A tryptophan lies beside a histidine on one helix of the bacterial ribonuclease VapC, in a site that also includes hydrophobic leucines and acidic side chains. The binder facing it is a nanobody.

Target sequence: MTVLADTSVWIDHWQRGNPRLAQLLEGSAVVIHPFVLGEIALGHVTARAEVLADLATLESPRVAEHDEVLALIERRRLWGRGIGWVDAHLLASALLDRIRLWTLDARLARVARELGAAA

Starting nanobody: DVQLVESGGGVVQPGGSLRLSCVASGYTYLIKSTGWYRQAPGKEREKVAHISSDGNTNYADSAKGRFTISRDESKNTVYLQMNSLRPEDTAAYYCRANLYFDTKPYWGQGTLVTVSS

The predicted pose of the binder on its target:
Amino acid sequence: MTVLADTSVWIDHWQRGNPRLAQLLEGSAVVIHPFVLGEIALGHVTARAEVLADLATLESPRVAEHDEVLALIERRRLWGRGIGWVDAHLLASALLDRIRLWTLDARLARVARELGAAA
Amino acid sequence: DVQLVESGGGVVQPGGSLRLSCVASGYTYLIKSTGWYRQAPGKEREKVAHISSDGNTNYADSAKGRFTISRDESKNTVYLQMNSLRPEDTAAYYCRANLYFDTKPYWGQGTLVTVSS
């Protein structure tokens, strides 16, 4: 099962360890969205150069076009749900590539379940 | 997580040899590199030897020519062969691993090496 892990999952892994993420990584079942990589790059990350190099080896899903994400928001009524623009992009990529979005954010997880894209 | 267990320490006379073992368990395919460190009483912990997943090794100057780091992937074990031991090699020896996609190193509990007559 291929999983798109969002920023919250990666932060959890680095703070507390995440056995599920480690298992999926061993099985080459994790993809990283370019926007998640961007969020991580803006944050404070220990061993930054090594971590970013590791993440760059992961496959990425397709990135939806701007207008495709806007269309998704309108058709599925995603506005006012407490999710952000990056979250909407993650949902769009998950749907395009038929992969599952994994997030520790309850609001994003609920939306992902409603769309049939939850991990 | 990864767990590291060291063994093989003990008391040996100057000029003697010991072989330390570090057995890894858990997500061992994520191990990027493994190293041996030591800490003598009242001193800071220092690197002794290092081996990366591609097999490249490096050594502290104090260890070159006397110590050899090696790996047995079938046993998830990294070894430190210590020859021509000197009293100044007396220390607690620790195994350290770095993992891919992780920001922190993992340490074993250590094994004590005493070189004395």

All structures and outcomes here are computed, so every verdict on binding is a prediction drawn from a modeled interface. Residues are numbered sequentially along each chain, not by an antibody scheme. Substitutions are always in the nanobody, and each trial is compared with the best design so far.

## Isoleucine at 30

What does L30I do, given that Leu30 in CDR1 rests against the target's Ala22, Leu25 and Glu26? It comes out behind in the prediction, with no reliable pose. Branching nearer the backbone may suit this helix surface less well.

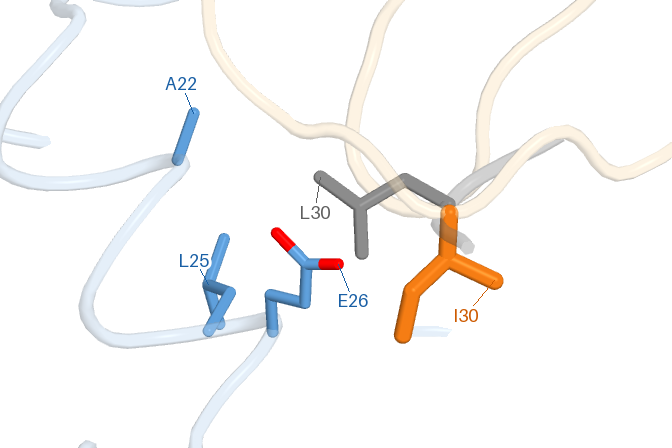
L30I beside Ala22, Leu25 and Glu26, with the old side chain gray, the new one orange and target residues blue. In every panel, a dashed line is a polar contact in that particular model; a bond that most other predictions lack is treated as absent in the text.

## Positions 27, 99 and 101

What happens with Y27I, L99W and F101M together? Tyr27 hydrogen-bonds to the target's Pro19 backbone and touches Ala22, Gln23 and Glu26, while Leu99 only grazes the target's Asp54. Phe101, in CDR3, sits among the target's Trp10, Leu25, Asp54, Leu55 and Leu58, with backbone hydrogen bonds to His13, Trp14 and Asp54.

The variant scores far below the starting design and has no dependable pose. Losing two well-connected rings may explain this, but the substitutions cannot be separated.

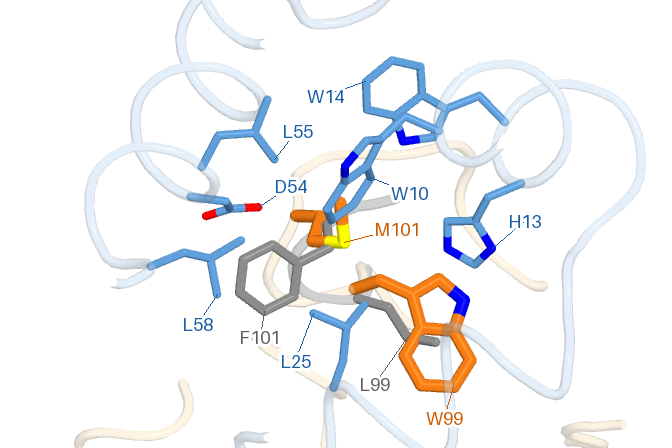
F101M and L99W laid onto the earlier pose, near the target's Trp10, Leu25 and Asp54.

## Positions 100, 101 and 103

How do Y100H, F101N and T103V fare? Flanking Phe101 and its hydrophobic pocket, Tyr100 leans on the target's Asp54, and Thr103 on its Trp14 and Thr46. The set is predicted to be strongly deleterious, and its placement is uncertain. A polar amide among leucines is one possible cause.

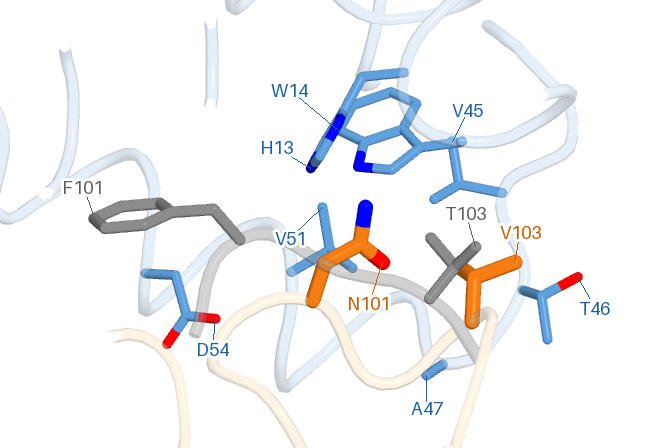
F101N and T103V laid onto the earlier pose, near the target's Trp14, Thr46 and Asp54.

## Serine at 102

Does D102S matter, when Asp102 only brushes the target's His13, Trp14 and Val51? It comes out far behind in the prediction, without a trustworthy pose. Such faint contacts do not explain the loss.

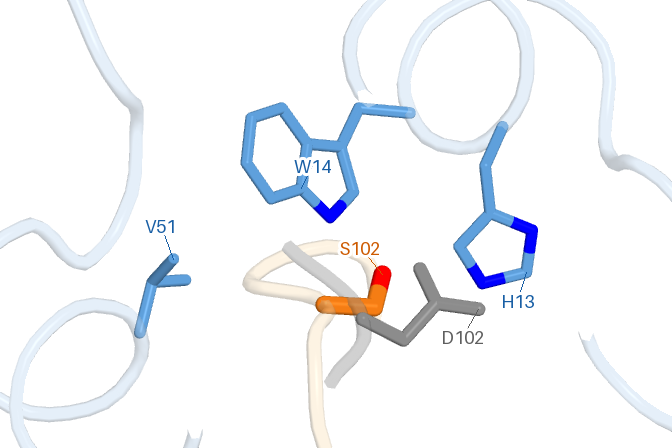
D102S laid onto the earlier pose, by the target's His13, Trp14 and Val51.

## Positions 30, 100 and 103

What about L30F, Y100H and T103V, which replace residues touching the target's Ala22, Leu25 and Glu26, its Asp54, and its Trp14 and Thr46, respectively? The variant scores below the starting design.

His100 gains a hydrogen bond to the target's Asp54, but Phe30 loses Ala22 and Val103 loses Thr46. Tyr27 and Tyr29 also lose their hydrogen bonds to the target's Pro19 and Glu26, and Tyr27 no longer touches Glu26. A loosened CDR1 may outweigh the new bond.

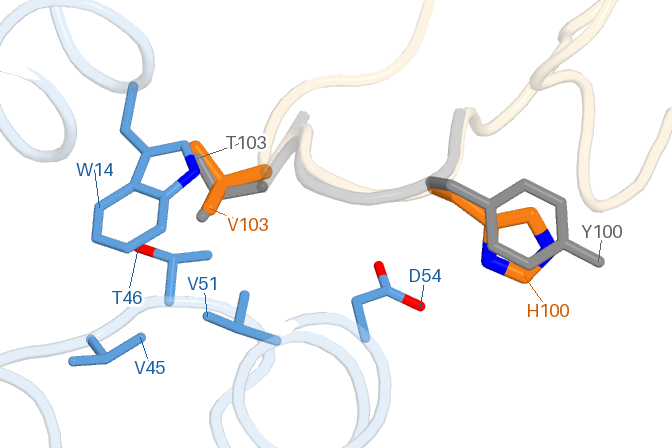
T103V and Y100H near the target's Trp14, Thr46 and Asp54.

## Phenylalanine for Asp102

What does D102F make of the aspartate's marginal contact with the target's His13, Trp14 and Val51? The prediction puts it far behind. No convincing pose emerges, so the cause is unclear.

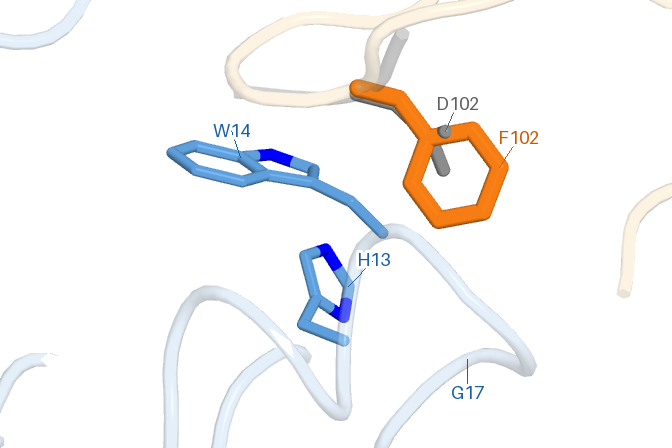
D102F near the target's His13, Trp14 and Gly17.

## Asparagine at 101

What does F101N do alone to the ring lodged among the target's Trp10 and leucines? It is predicted to be strongly deleterious, with no settled pose. A small amide probably leaves the pocket underfilled and finds few polar partners there.

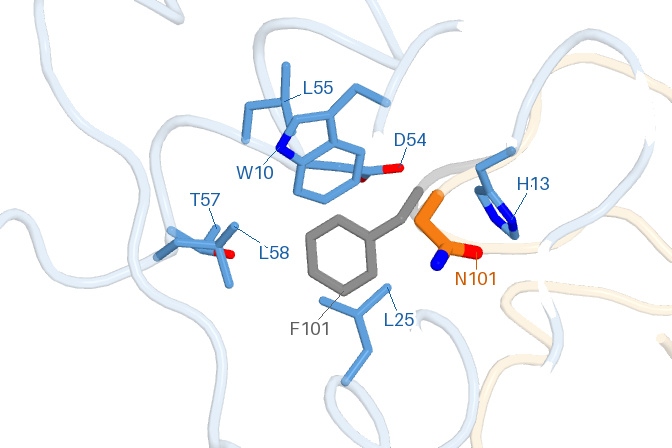
F101N laid onto the earlier pose, among the target's Trp10, Leu25, Leu55 and Leu58.

## Valine at 101

Can a small hydrophobic residue, through F101V, take over the ring's contacts with the target's Trp10 and leucines? The variant scores far below the starting design, and its pose is unreliable. Valine is probably too short to span the pocket.

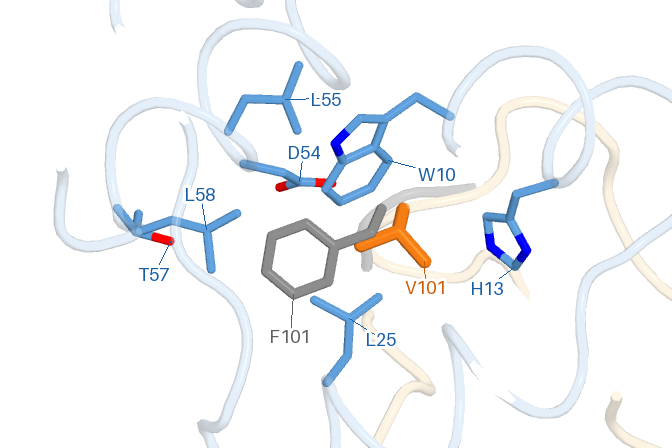
F101V laid onto the earlier pose, facing the target's Trp10, Leu25, Leu55 and Leu58.

## Positions 99, 100 and 101

What follows from L99K, Y100L and F101L? Leu99 skims the target's Asp54, Tyr100 rests on it, and Phe101 fills the adjoining pocket. The trio comes out far behind in the prediction and cannot be placed with confidence. Two aromatic surfaces vanish at once, though no single substitution can be blamed.

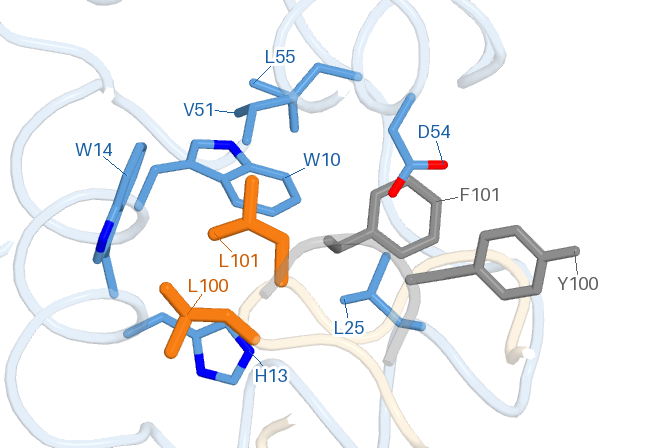
F101L and Y100L near the target's Trp10, Leu25 and Asp54.

## Lysine, alanine and serine

How does the interface take L30K, Y100A and T103S? The old residues cover the target's Ala22, Leu25 and Glu26, its Asp54, and its Trp14 and Thr46. The combination is predicted to be strongly deleterious and lacks a credible pose. Trimming two side chains while putting a charge beside the target's Leu25 plausibly costs packing in both loops.

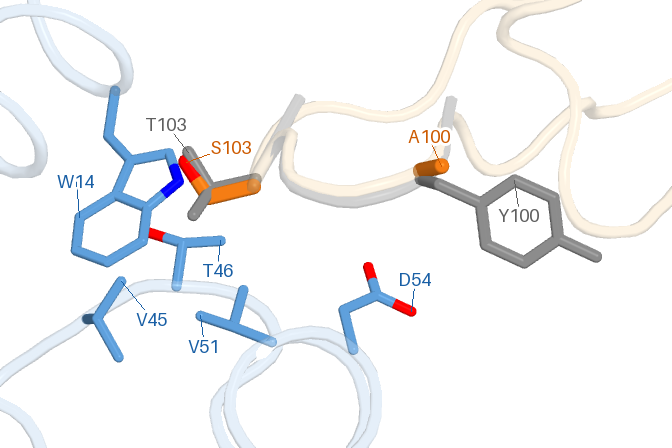
T103S and Y100A near the target's Trp14, Thr46 and Asp54.

## Glutamine at 101

Can F101Q, with a longer amide, stand in for the ring against the target's Trp10 and leucines? It scores far below the starting design, with an uncertain pose. Glutamine has reach but lacks the broad nonpolar face this pocket seems to prefer.

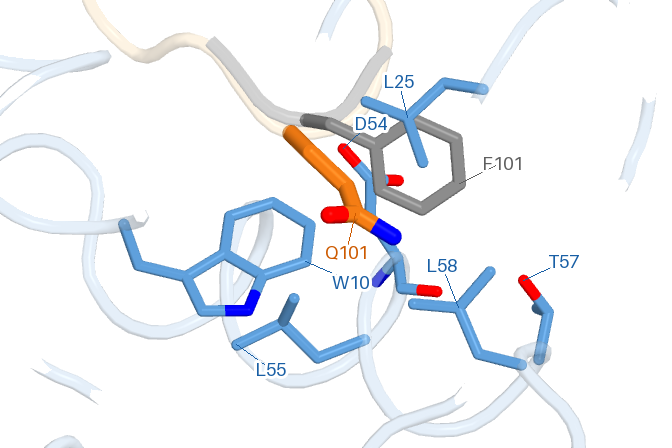
F101Q laid onto the earlier pose, among the target's Trp10, Leu25, Leu55 and Leu58.

## Asparagine at 32

What does K32N do, given that Lys32 forms salt bridges with the target's Glu50 and Asp54? It falls far behind in the prediction, and no firm pose results. Short, neutral asparagine cannot form salt bridges, which likely accounts for the loss.

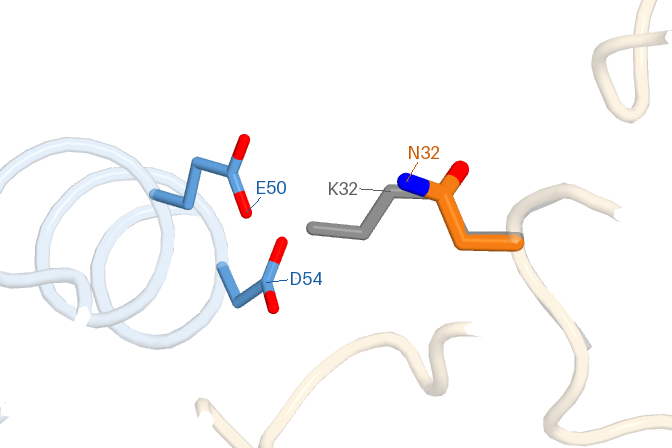
K32N laid onto the earlier pose, opposite the target's Glu50 and Asp54.

## Glycine at 102

What if D102G removes the side chain that grazes the target's His13, Trp14 and Val51? The substitution is predicted to be deleterious, and the pose is doubtful. Glycine might loosen the loop, but the contacts offer no clear explanation.

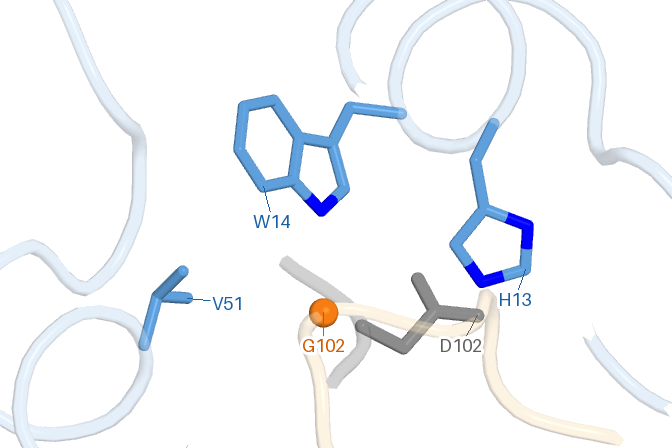
D102G beside the target's His13, Trp14 and Val51.

## Isoleucine at 101

Is the larger aliphatic residue of F101I a match for the ring among the target's Trp10 and leucines? It scores far below the starting design, without a secure pose. Hydrophobicity alone seems insufficient, so size and flatness probably count too.

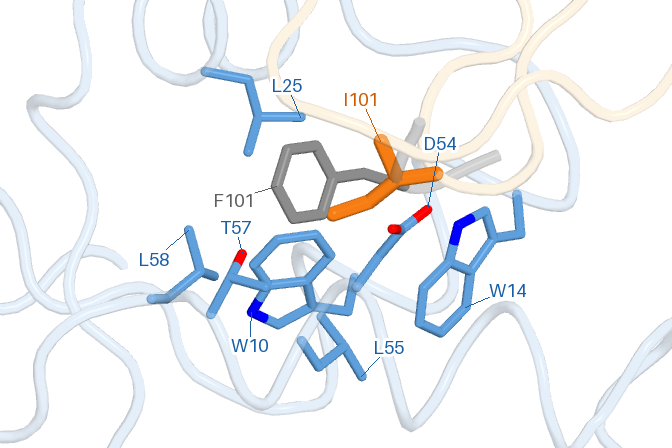
F101I facing the target's Trp10, Leu25, Leu55 and Leu58.

## Positions 27, 102 and 104

What comes of Y27W, D102N and K104W? Tyr27 lies along the target's Pro19, Ala22, Gln23 and Glu26, Asp102 hardly reaches the target, and Lys104 has no lasting contact. The variant comes out ahead in the prediction, and all three substitutions are carried forward.

Trp27 gives up the tyrosine's hydrogen bond and packs against the target's Pro19, Ala22 and Glu26. Asn102 hydrogen-bonds to the target's His13, while Trp104 covers His13, Trp14 and Gly17. The added contact surface may help, although no substitution can be credited individually.

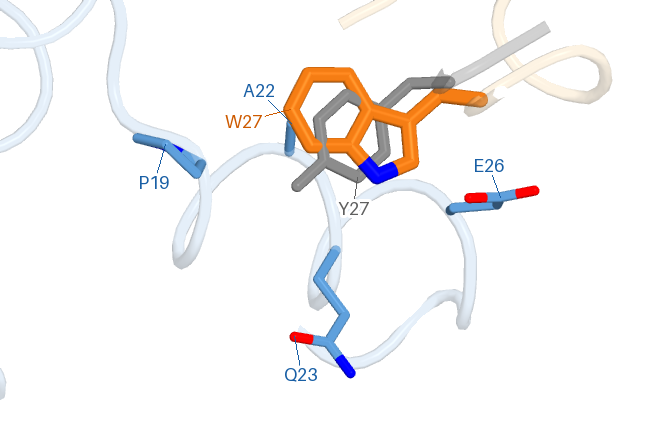
Y27W against the target's Pro19, Ala22, Gln23 and Glu26.

## Lysine at 29

What does Y29K change, now that Tyr29 simply rests against the target's Glu26? It scores far above the best design so far and is kept.

Lys29 retains that packing, and its backbone and that of Thr28 both hydrogen-bond to the target's Glu26. A positive charge suits an acidic neighbor, but no salt bridge appears, so the predicted gain may come from better seating of the CDR1 backbone.

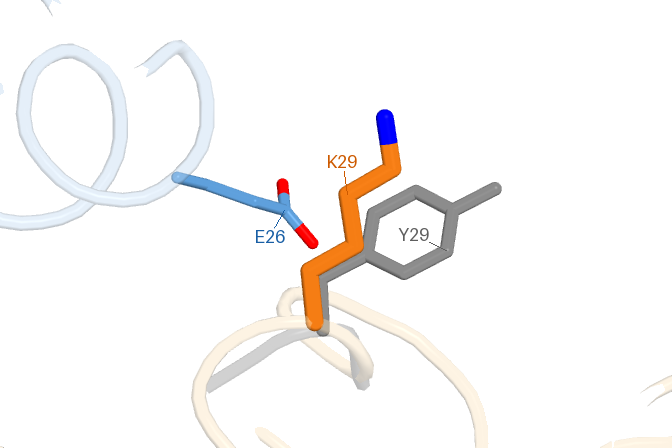
Y29K beside the target's Glu26.

## Phenylalanine for Asn102

What happens when N102F removes the asparagine's hydrogen bond to the target's His13? The substitution is predicted to be beneficial and joins the design.

Phe102 packs against the target's His13 and Ala22, apparently repaying the lost bond. The same residue scored far below aspartate in the starting design, so its value seems to depend on the substitutions made since.

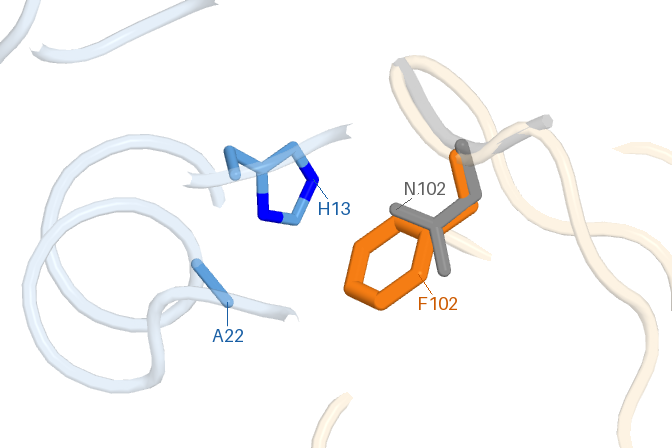
N102F against the target's His13 and Ala22.

## Tyrosine at 101

How does F101Y fare, adding a hydroxyl to the ring among the target's Trp10 and leucines? It comes out about level in the prediction, so Phe101 stays. Tyrosine preserves the packing and backbone bonds and adds a hydrogen bond to the target's Thr57. That bond may only offset the cost of taking the hydroxyl out of water.

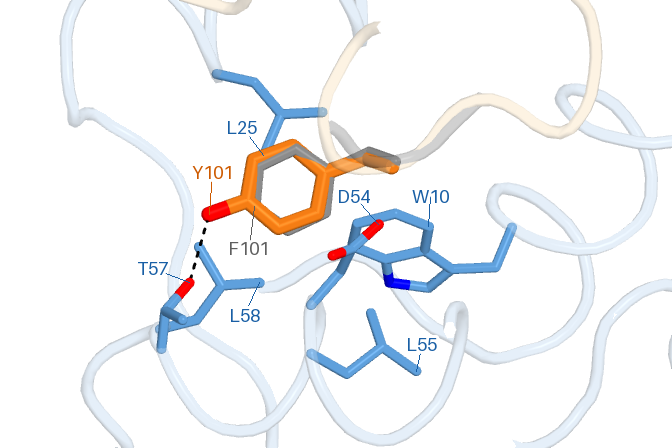
F101Y among the target's Trp10, Leu25, Leu55, Thr57 and Leu58.

## Tryptophan at 100

Does Y100W alter things where Tyr100 leans on the target's Asp54? It is predicted to be neutral and is not adopted. Trp100 touches the same aspartate, so the larger ring seems to find nothing extra.

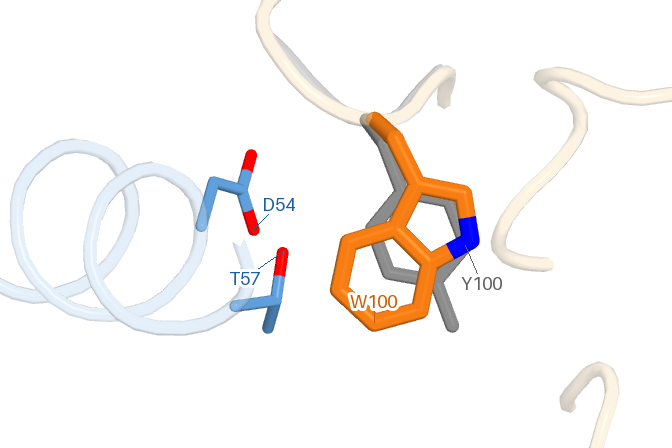
Y100W near the target's Asp54 and Thr57.

## What the target asks of a binder

The best design overall carries Y27W, Y29K, D102F and K104W. It scores far above the start, with a confidently modeled interface.

Final nanobody: DVQLVESGGGVVQPGGSLRLSCVASGWTKLIKSTGWYRQAPGKEREKVAHISSDGNTNYADSAKGRFTISRDESKNTVYLQMNSLRPEDTAAYYCRANLYFFTWPYWGQGTLVTVSS

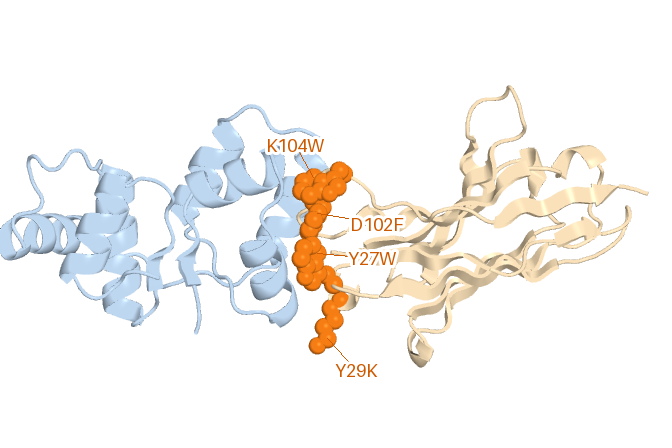
The final complex, with the target pale blue, the nanobody pale orange and side chains that differ from the start as orange spheres.

The predictions favor phenylalanine or tyrosine at nanobody position 101, filling the pocket of the target's Trp10, Leu25, Leu55 and Leu58 while the backbone bonds to His13, Trp14 and Asp54. They favor lysine at 32, which pairs with the target's Asp54, and accept tyrosine or tryptophan at 100.

In CDR1, they favor leucine at 30 and lysine at 29, with the backbone of 28 and 29 bonded to the target's Glu26. Tryptophans at 27 and 104, tested only within one combination, cover the surfaces around the target's Pro19 and Trp14. Phenylalanine at 102 is favored only with the other retained substitutions in place.

The predictions argue against aliphatic or amide side chains at 101, isoleucine at 30, losing the charge at 32, and serine or glycine at 102 in the starting loop. An extra hydrogen bond does not by itself promise stronger predicted binding.